The target was an outer membrane efflux protein from Pasteurellaceae.

Target sequence: MKSSESAAKAAETRRMPSINLEGSASRHEREVYVGVSWDIYNQASKYEVEKSQYTKAAAEAKLREIQLDVTEKARTAELEMFRSQKLAKTTQRQIKLQRKVVDDTELQFDIATKSLLNLLDAYQELTSVQAEEVAARNDYRDAALLYLVSQAKVASWAGFSTLNLTEEKGK

Starting binder sequence: HNEDEKEDKEFEKNQKKQFKLKAQFVNQYNSMPEEEQEEFIEESIEGGEVKDKEELKELIDALEENIPFYEEELEEDDD

Here is the predicted structure of the unmutated complex.
């Protein structure tokens, strides 16, 4: 525990070199101390600038990747919502028609002009179209959920950026 | 939303009816003497319900394989 805390403090001290630059300077050694401290500080500054620039470029590339991914997923979800809604409406009409066929086939079966196999086929067609309609409704719900998830990711990112700007202004 | 629940209940009702008819069909066929089975096959082909005897036998075999599933789905489990 203490060694971990001490390591964290040491790392923090390295990140704030201006705190420790006032070292014990004296007379003729003052110029040497200032020169060595300046060289060490200047090299650390160059490294941090280079690392920061590389890190920024990598972060910008990752951000573009995330933005493209979110946009594509949202667009795909919207298209699937539209397609699945149209399919649901089409299959709903087909269900109404096939329900009439089943009703007619049941009457014909009751008076022995249709076989049990005919009735089974009519029901199988009805349930097949009903399964397609249920799948279309579920596809719509799945796509709507994916759309909402993609929008929540955008809202979270925008909220994080807004909070950071406010904190930096010091309000 | 209420319409979705009505459609789902109707679908379940029709599925259960379909499973009942499938089980009934297999039971009726298997309870027939061989002579009546052959007559049923000939009538099914003549009526255009199946292409030939092989197609009808494949249908019956598939339905027989799934009877345990149909019977399980026809039981009501509310737990």
């Amino acid at each position: 525990m203490k060694s971990s805390e001490s390591a964290a403090k040491a790392a923090e001290t390295r990140r704030m070199p201006s705190i420790n630059l006032e070292g014990s300077a004296s007379r003729h050694e003052r110029e040497v101390y200032v020169g060595v401290s300046w060289d060490i500080y200047n090299q650390a500054s160059k490294y941090e600038v280079e690392k920061s620039q590389y890190t920024k470029a990598a972060a910008e590339a990752k951000l573009r990747e995330i933005q493209l991914d979110v946009t594509e997923k949202a667009r795909t979800a919207e298209l699937e919502m539209f397609r699945s809604q149209k399919l649901a409406k089409t299959t709903q009409r087909q269900i109404k028609l096939q329900r009439k066929v089943v009703d007619d086939t049941e009457l014909q079966f009751d008076i022995a002009t249709k076989s049990l196999l005919n009735l089974l086929d009519a029901y199988q067609e009805l349930t097949s179209v009903q399964a397609e309609e249920v799948a279309a409704r579920n596809d719509y719900r799945d796509a709507a959920l994916l759309y909402l998830v993609s929008q929540a990711k955008v809202a979270s990112w925008a909220g994080f950026s807004t909070l950071n700007l406010t904190e930096e202004k010091g309000k | 939303h209420n319409e979705d629940e009505k459609e789902d209940k109707e679908f379940e009702k029709n599925q259960k009816k379909q499973f009942k008819l499938k089980a009934q069909f297999v039971n009726q066929y298997n309870s027939m003497p061989e002579e009546e089975q052959e007559e049923f096959i000939e009538e099914s082909i003549e009526g255009g319900e199946v292409k030939d005897k092989e197609e009808l036998k494949e249908l019956i075999d598939a339905l027989e394989e799934n009877i345990p599933f149909y019977e399980e789905e026809l039981e009501e489990d509310d737990d």

However believable they seem, all structures and binding effects here were computed, not measured.

## Round 1: positions 11 and 15

The first edits evaluated were p.Phe11Trp + p.Gln15Asn, and the resulting binder was predicted to be far looser than the starting design, which remained the template. In the binder's first helix, Phe11 had packed against target Thr127, Gln130, Ala131 and Val134, while Gln15 only grazed Thr127. The variant could not be placed reliably, perhaps because tryptophan fitted that patch poorly.

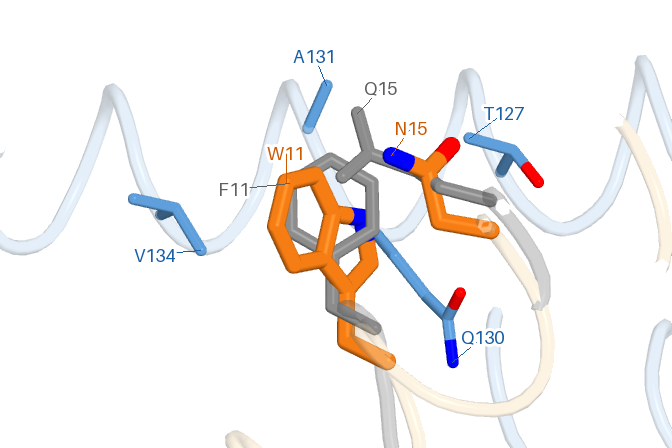
The p.Phe11Trp + p.Gln15Asn edits near target Thr127, Gln130, Ala131 and Val134, with old side chains gray, new ones orange and target residues blue. Throughout, dashed lines are the polar contacts of just the one model drawn; the text goes by what most predictions agree on, which may be fewer bonds.

## Round 2: positions 22 and 59

The p.Lys22Tyr + p.Leu59Asp edits compromised predicted affinity. Tyrosine kept lysine's packing against target Leu120, but aspartate lost leucine's faint touch on Leu117 from the binder's third helix. Binder Glu49 also lost its hydrogen bond to target Ser115 and came near the like-charged Asp121, suggesting that extra negative charge suited this region poorly.

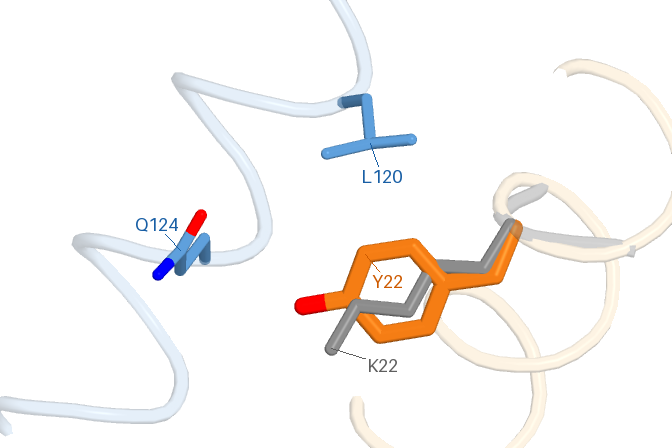
The p.Lys22Tyr edit beside target Leu120 and Gln124.

## Round 3: positions 10 and 11

With p.Glu10Asp + p.Phe11Met, the design was likely a much poorer binder than the template. No dependable binding geometry emerged. Glu10 had formed a salt bridge with target Arg99, which a shorter acid might not reach, and flexible methionine lacked phenylalanine's flat packing face. Either could have been responsible.

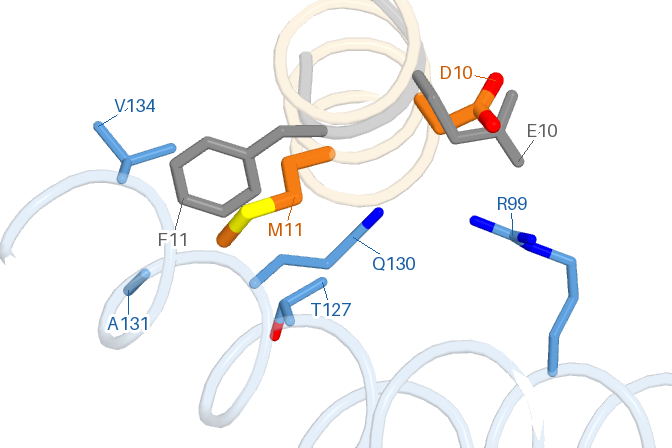
The p.Glu10Asp + p.Phe11Met edits, overlaid on the earlier design's pose, near target Arg99, Thr127, Gln130, Ala131 and Val134.

## Round 4: positions 11 and 22

In the p.Phe11Trp + p.Lys22Ser variant, predicted recognition of the target was far poorer. Its placement was uncertain. Serine may have been too short to cover target Leu120 as lysine had, but a second setback with tryptophan cast suspicion on position 11.

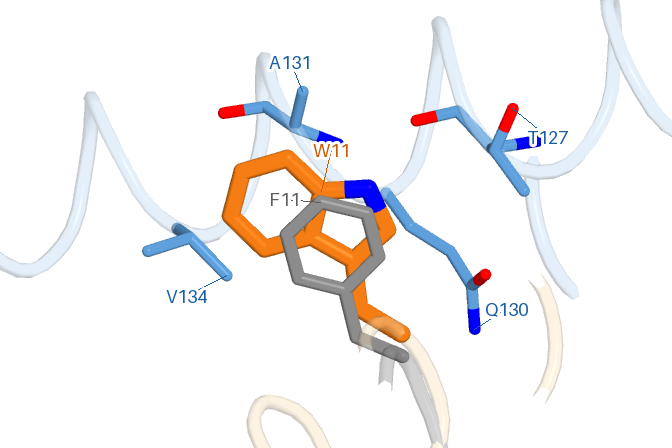
The p.Phe11Trp edit, overlaid on the earlier design's pose, near target Thr127, Gln130, Ala131 and Val134.

## Round 5: positions 17 and 49

Next came p.Lys17Val + p.Glu49Val, which gave a far looser modelled binder than the template. Lys17 had lain against target Tyr123, while Glu49, in a binder loop, had hydrogen-bonded to Ser115 and Asn118. Valine's short, nonpolar side chain could offer neither lysine's reach nor those bonds, which may explain why no convincing complex was found.

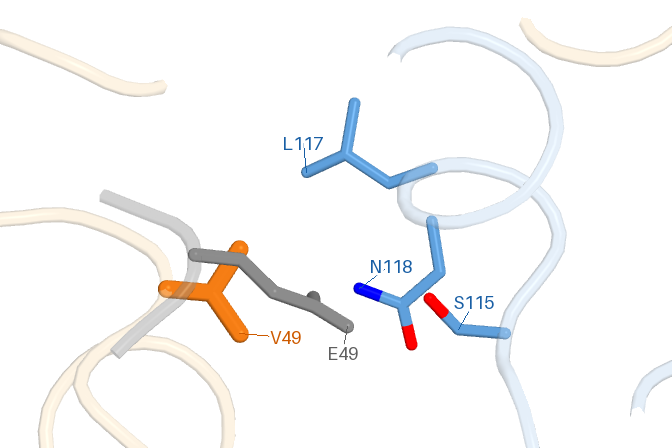
The p.Glu49Val edit, overlaid on the earlier design's pose, near target Ser115, Leu117 and Asn118.

## Round 6: positions 14 and 70

The p.Asn14Ser + p.Tyr70Phe edits lowered predicted affinity. Serine preserved asparagine's hydrogen bond to target Gln130 but gave up its packing on Tyr123. That loss may have mattered, although position 70, in the third helix and without steady target contact either way, could have acted through the binder's fold.

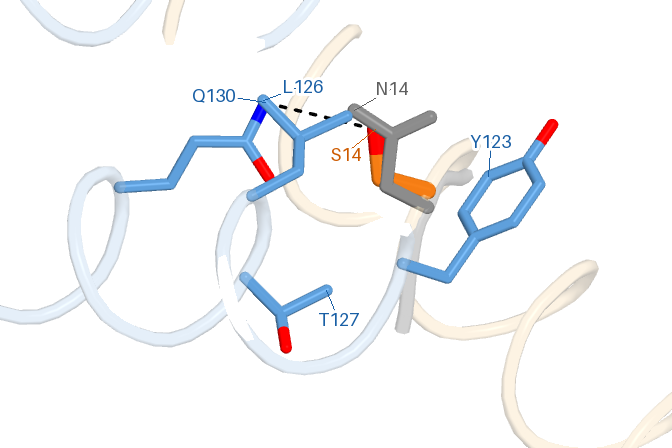
The p.Asn14Ser edit near target Tyr123, Leu126, Thr127 and Gln130.

## Round 7: positions 14 and 21

Carrying p.Asn14Trp + p.Leu21Ile, the design likely bound much more weakly than the template. It had no trustworthy pose. Tryptophan put a bulky ring where a small amide had met target Tyr123 and Gln130. Isoleucine, branching nearer the backbone, may have disturbed leucine's fit against target Leu119, Leu120 and Tyr123.

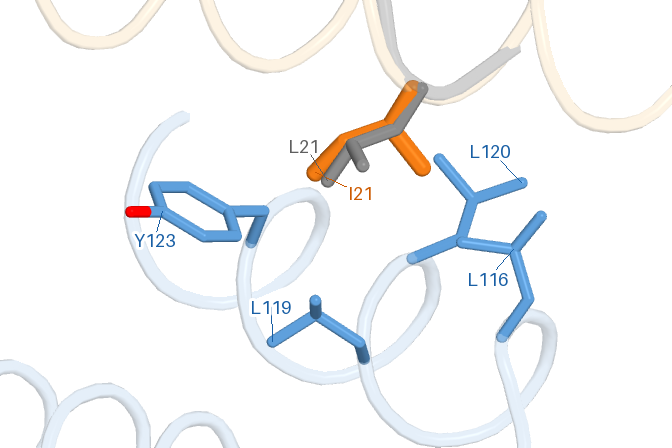
The p.Leu21Ile edit, overlaid on the earlier design's pose, near target Leu116, Leu119, Leu120 and Tyr123.

## Round 8: positions 49 and 67

In the p.Glu49Asp + p.Ile67Leu variant, predicted recognition of the target was better, and this design became the template. Aspartate retained the hydrogen bonds to target Ser115 and Asn118 but lost glutamate's packing on Leu117 and Asn118. Position 67, in the third helix, made no lasting target contact before or after. The contacts did not explain the gain, though a shorter acid might hold the same bonds with less loss of flexibility.

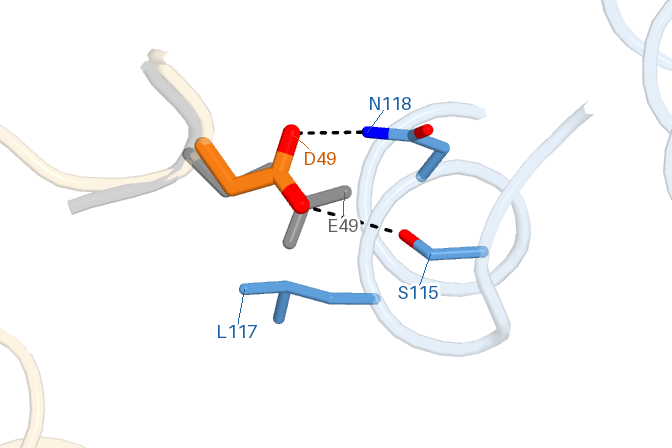
The p.Glu49Asp edit beside target Ser115, Leu117 and Asn118.

## Round 9: positions 11 and 21

The edits under evaluation were p.Phe11Val + p.Leu21Arg, and the product was expected to bind far more loosely than the template. Its position on the target was unresolved. Valine removed the ring at position 11, while arginine brought charge to a hydrophobic contact with target Leu119, Leu120 and Tyr123, so both plausibly spoiled the packing.

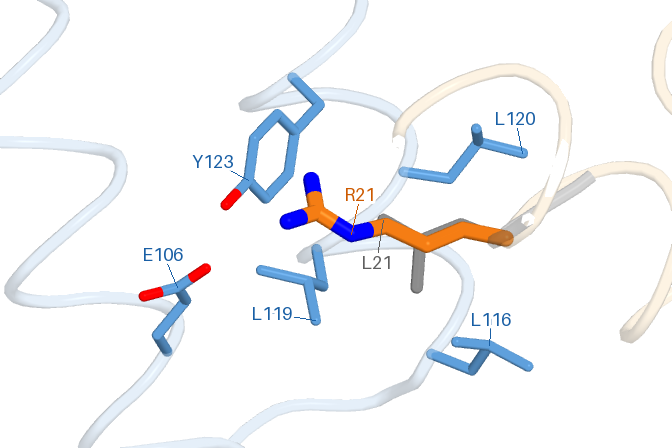
The p.Leu21Arg edit, overlaid on the earlier design's pose, near target Glu106, Leu116, Leu119, Leu120 and Tyr123.

## Round 10: positions 11 and 51

The p.Phe11Ala + p.Lys51Pro edits severely compromised predicted affinity. No credible complex was modelled. Alanine's methyl group could hardly span the target patch from Thr127 to Val134. Lys51 had made no steady target contact, but proline might have reshaped the loop carrying binder Asp49.

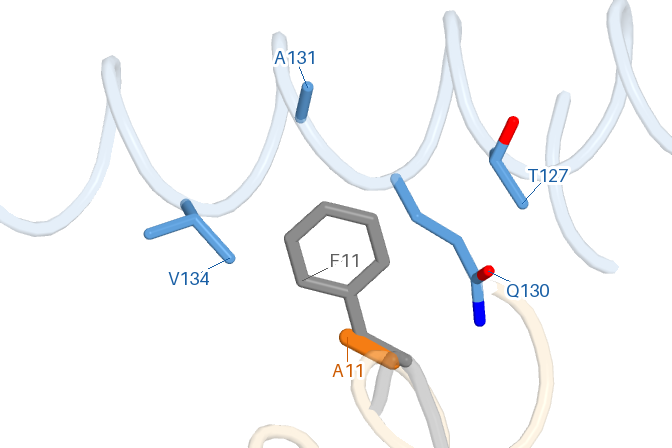
The p.Phe11Ala edit, overlaid on the earlier design's pose, near target Thr127, Gln130, Ala131 and Val134.

## Round 11: positions 4 and 17

With p.Asp4Glu + p.Lys17Arg, binding was likely on par with the template, which was retained. Glutamate preserved aspartate's salt bridges to target Arg137 and Arg141. Arginine still packed on Tyr123 and added a salt bridge to target Glu106, while nearby packing shifted. The new bridge brought no evident net benefit, perhaps because water competes well for exposed charges.

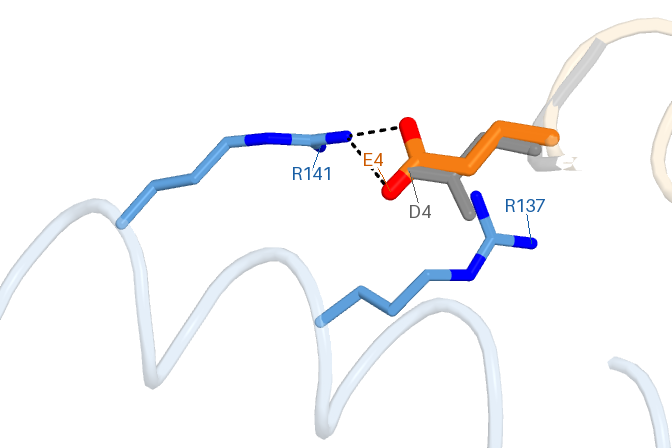
The p.Asp4Glu edit beside target Arg137 and Arg141.

## Round 12: positions 25 and 63

In the p.Phe25Tyr + p.Leu63Asn variant, predicted recognition of the target was intact, and the template stayed. Tyrosine covered target Leu116 and Leu117 as phenylalanine had, suggesting room for a hydroxyl. Asparagine lost leucine's marginal contact with target Leu120, and binder Gln18 stopped packing on Thr127, at no apparent overall cost.

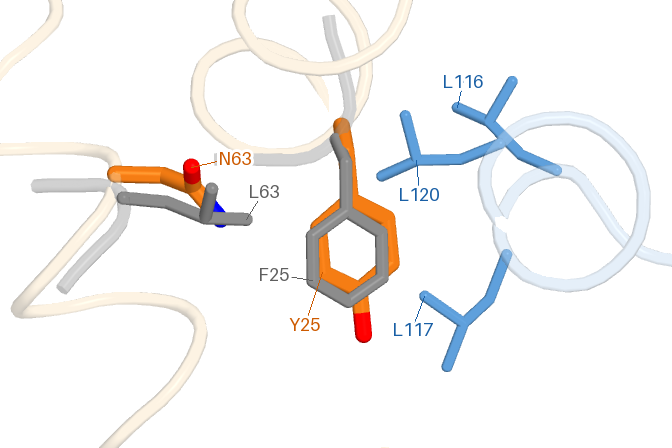
The p.Phe25Tyr + p.Leu63Asn edits near target Leu116, Leu117 and Leu120.

## Round 13: positions 11 and 49

Evaluating p.Phe11Thr + p.Asp49Ser gave a binder predicted to be far looser than the template. It could not be positioned with any certainty. Threonine offered little of phenylalanine's nonpolar surface, and serine removed the carboxylate that had bonded to target Ser115 and Asn118. Their separate effects could not be told apart.

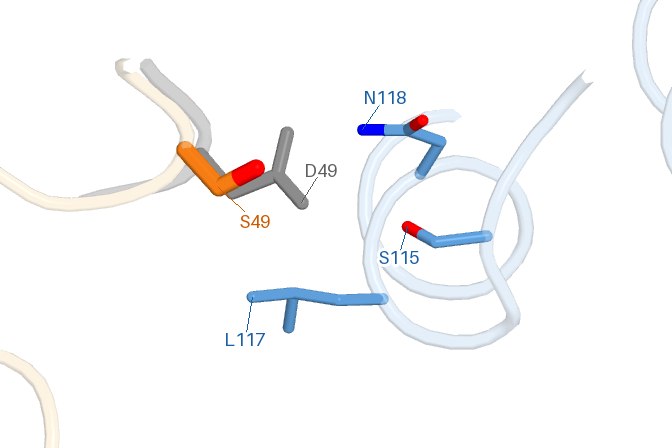
The p.Asp49Ser edit, overlaid on the earlier design's pose, near target Ser115, Leu117 and Asn118.

## Round 14: positions 18 and 59

The p.Gln18Leu + p.Leu59Arg edits boosted predicted affinity and were carried into a new template. Leucine surrendered glutamine's hydrogen bond to target Thr127 but extended its packing from Gln124 and Thr127 to Leu120 and Tyr123, a largely hydrophobic surface. Arginine turned a glancing contact with target Leu117 into proper packing and formed a salt bridge with Asp121. Either edit may have helped, and a preference for positive charge at position 59 would also fit the poorer showing with aspartate in round 2.

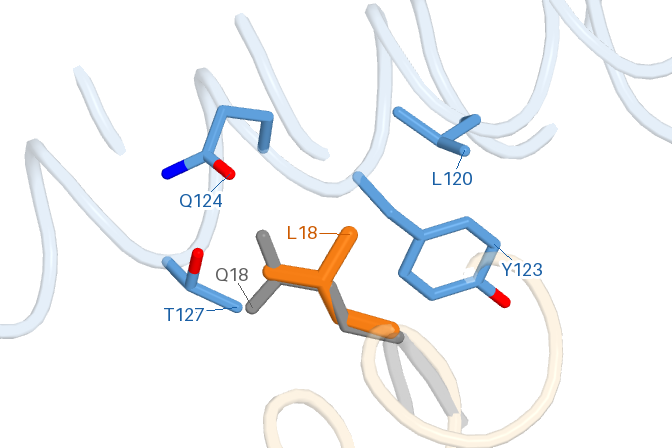
The p.Gln18Leu edit near target Leu120, Tyr123, Gln124 and Thr127.

## Round 15: positions 14 and 44

With p.Asn14Ser + p.Ser44His, the design likely bound about as well as the template, which stood. Serine again kept the bond to target Gln130 and lost the packing on Tyr123. In the second helix, histidine reached target Leu117, where Ser44 had made no steady contact. This might have offset the loss, or Ser14 may have cost little in this template.

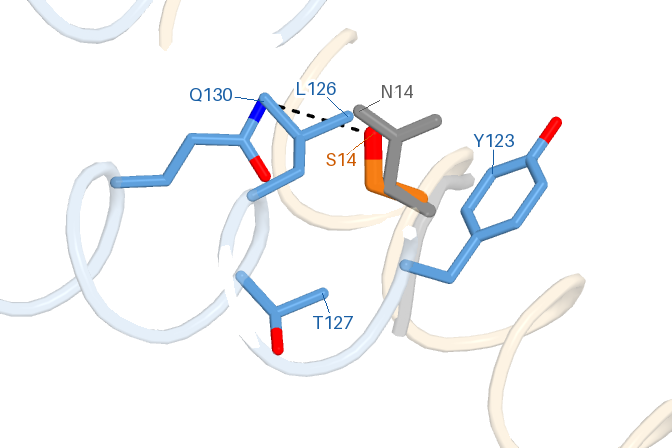
The p.Asn14Ser edit near target Tyr123, Leu126, Thr127 and Gln130.

## Round 16: positions 28 and 44

In the p.Gln28Lys + p.Ser44His variant, predicted recognition of the target was essentially unchanged, so neither edit was kept. Lysine lost glutamine's slight contact with target Leu116, and histidine again rested on Leu117. Neither pairing had shown a net benefit from that added packing.

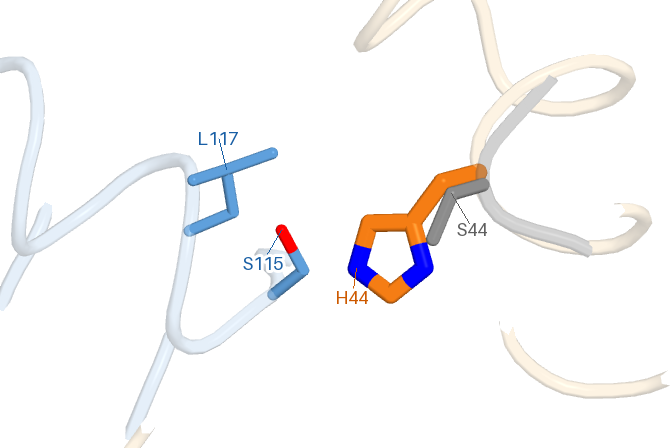
The p.Ser44His edit beside target Ser115 and Leu117.

## The final design

The best design came from round 14 and carried p.Gln18Leu + p.Glu49Asp + p.Leu59Arg + p.Ile67Leu. It was predicted to bind far better than the starting design, with a confidently modelled interface.

Final binder sequence: HNEDEKEDKEFEKNQKKLFKLKAQFVNQYNSMPEEEQEEFIEESIEGGDVKDKEELKERIDALEENLPFYEEELEEDDD

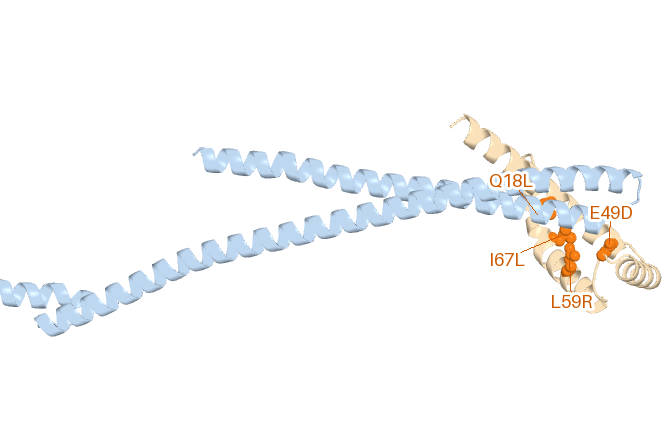
The whole final complex, with the target pale blue, the binder pale orange and side chains that differ from the start as orange spheres.

## What the predictions favored

The predictions favored a nonpolar stripe along the binder's first helix: Phe11 against target Thr127, Gln130, Ala131 and Val134, Leu18 and Leu21 around Leu120 and Tyr123, and phenylalanine or tyrosine at 25 over Leu116 and Leu117. Alongside it, binder Asn14 bonded to target Gln130, and long side chains at 17 and 22 covered Tyr123 and Leu120.

Polar partners framed this stripe. Binder acids at 4, 8 and 10 met target Arg137, Arg141 and Arg99. At the other end, binder Asp49 bonded to target Ser115 and Asn118, and binder Arg59 paired with target Asp121.

The predictions argued against replacing Phe11, whether with something larger, smaller or more flexible. They also disfavored isoleucine or arginine at 21, tryptophan at 14, losing the acid at 49 and adding one at 59. Because every edit came with a partner, these preferences remained inferences, best supported for Phe11.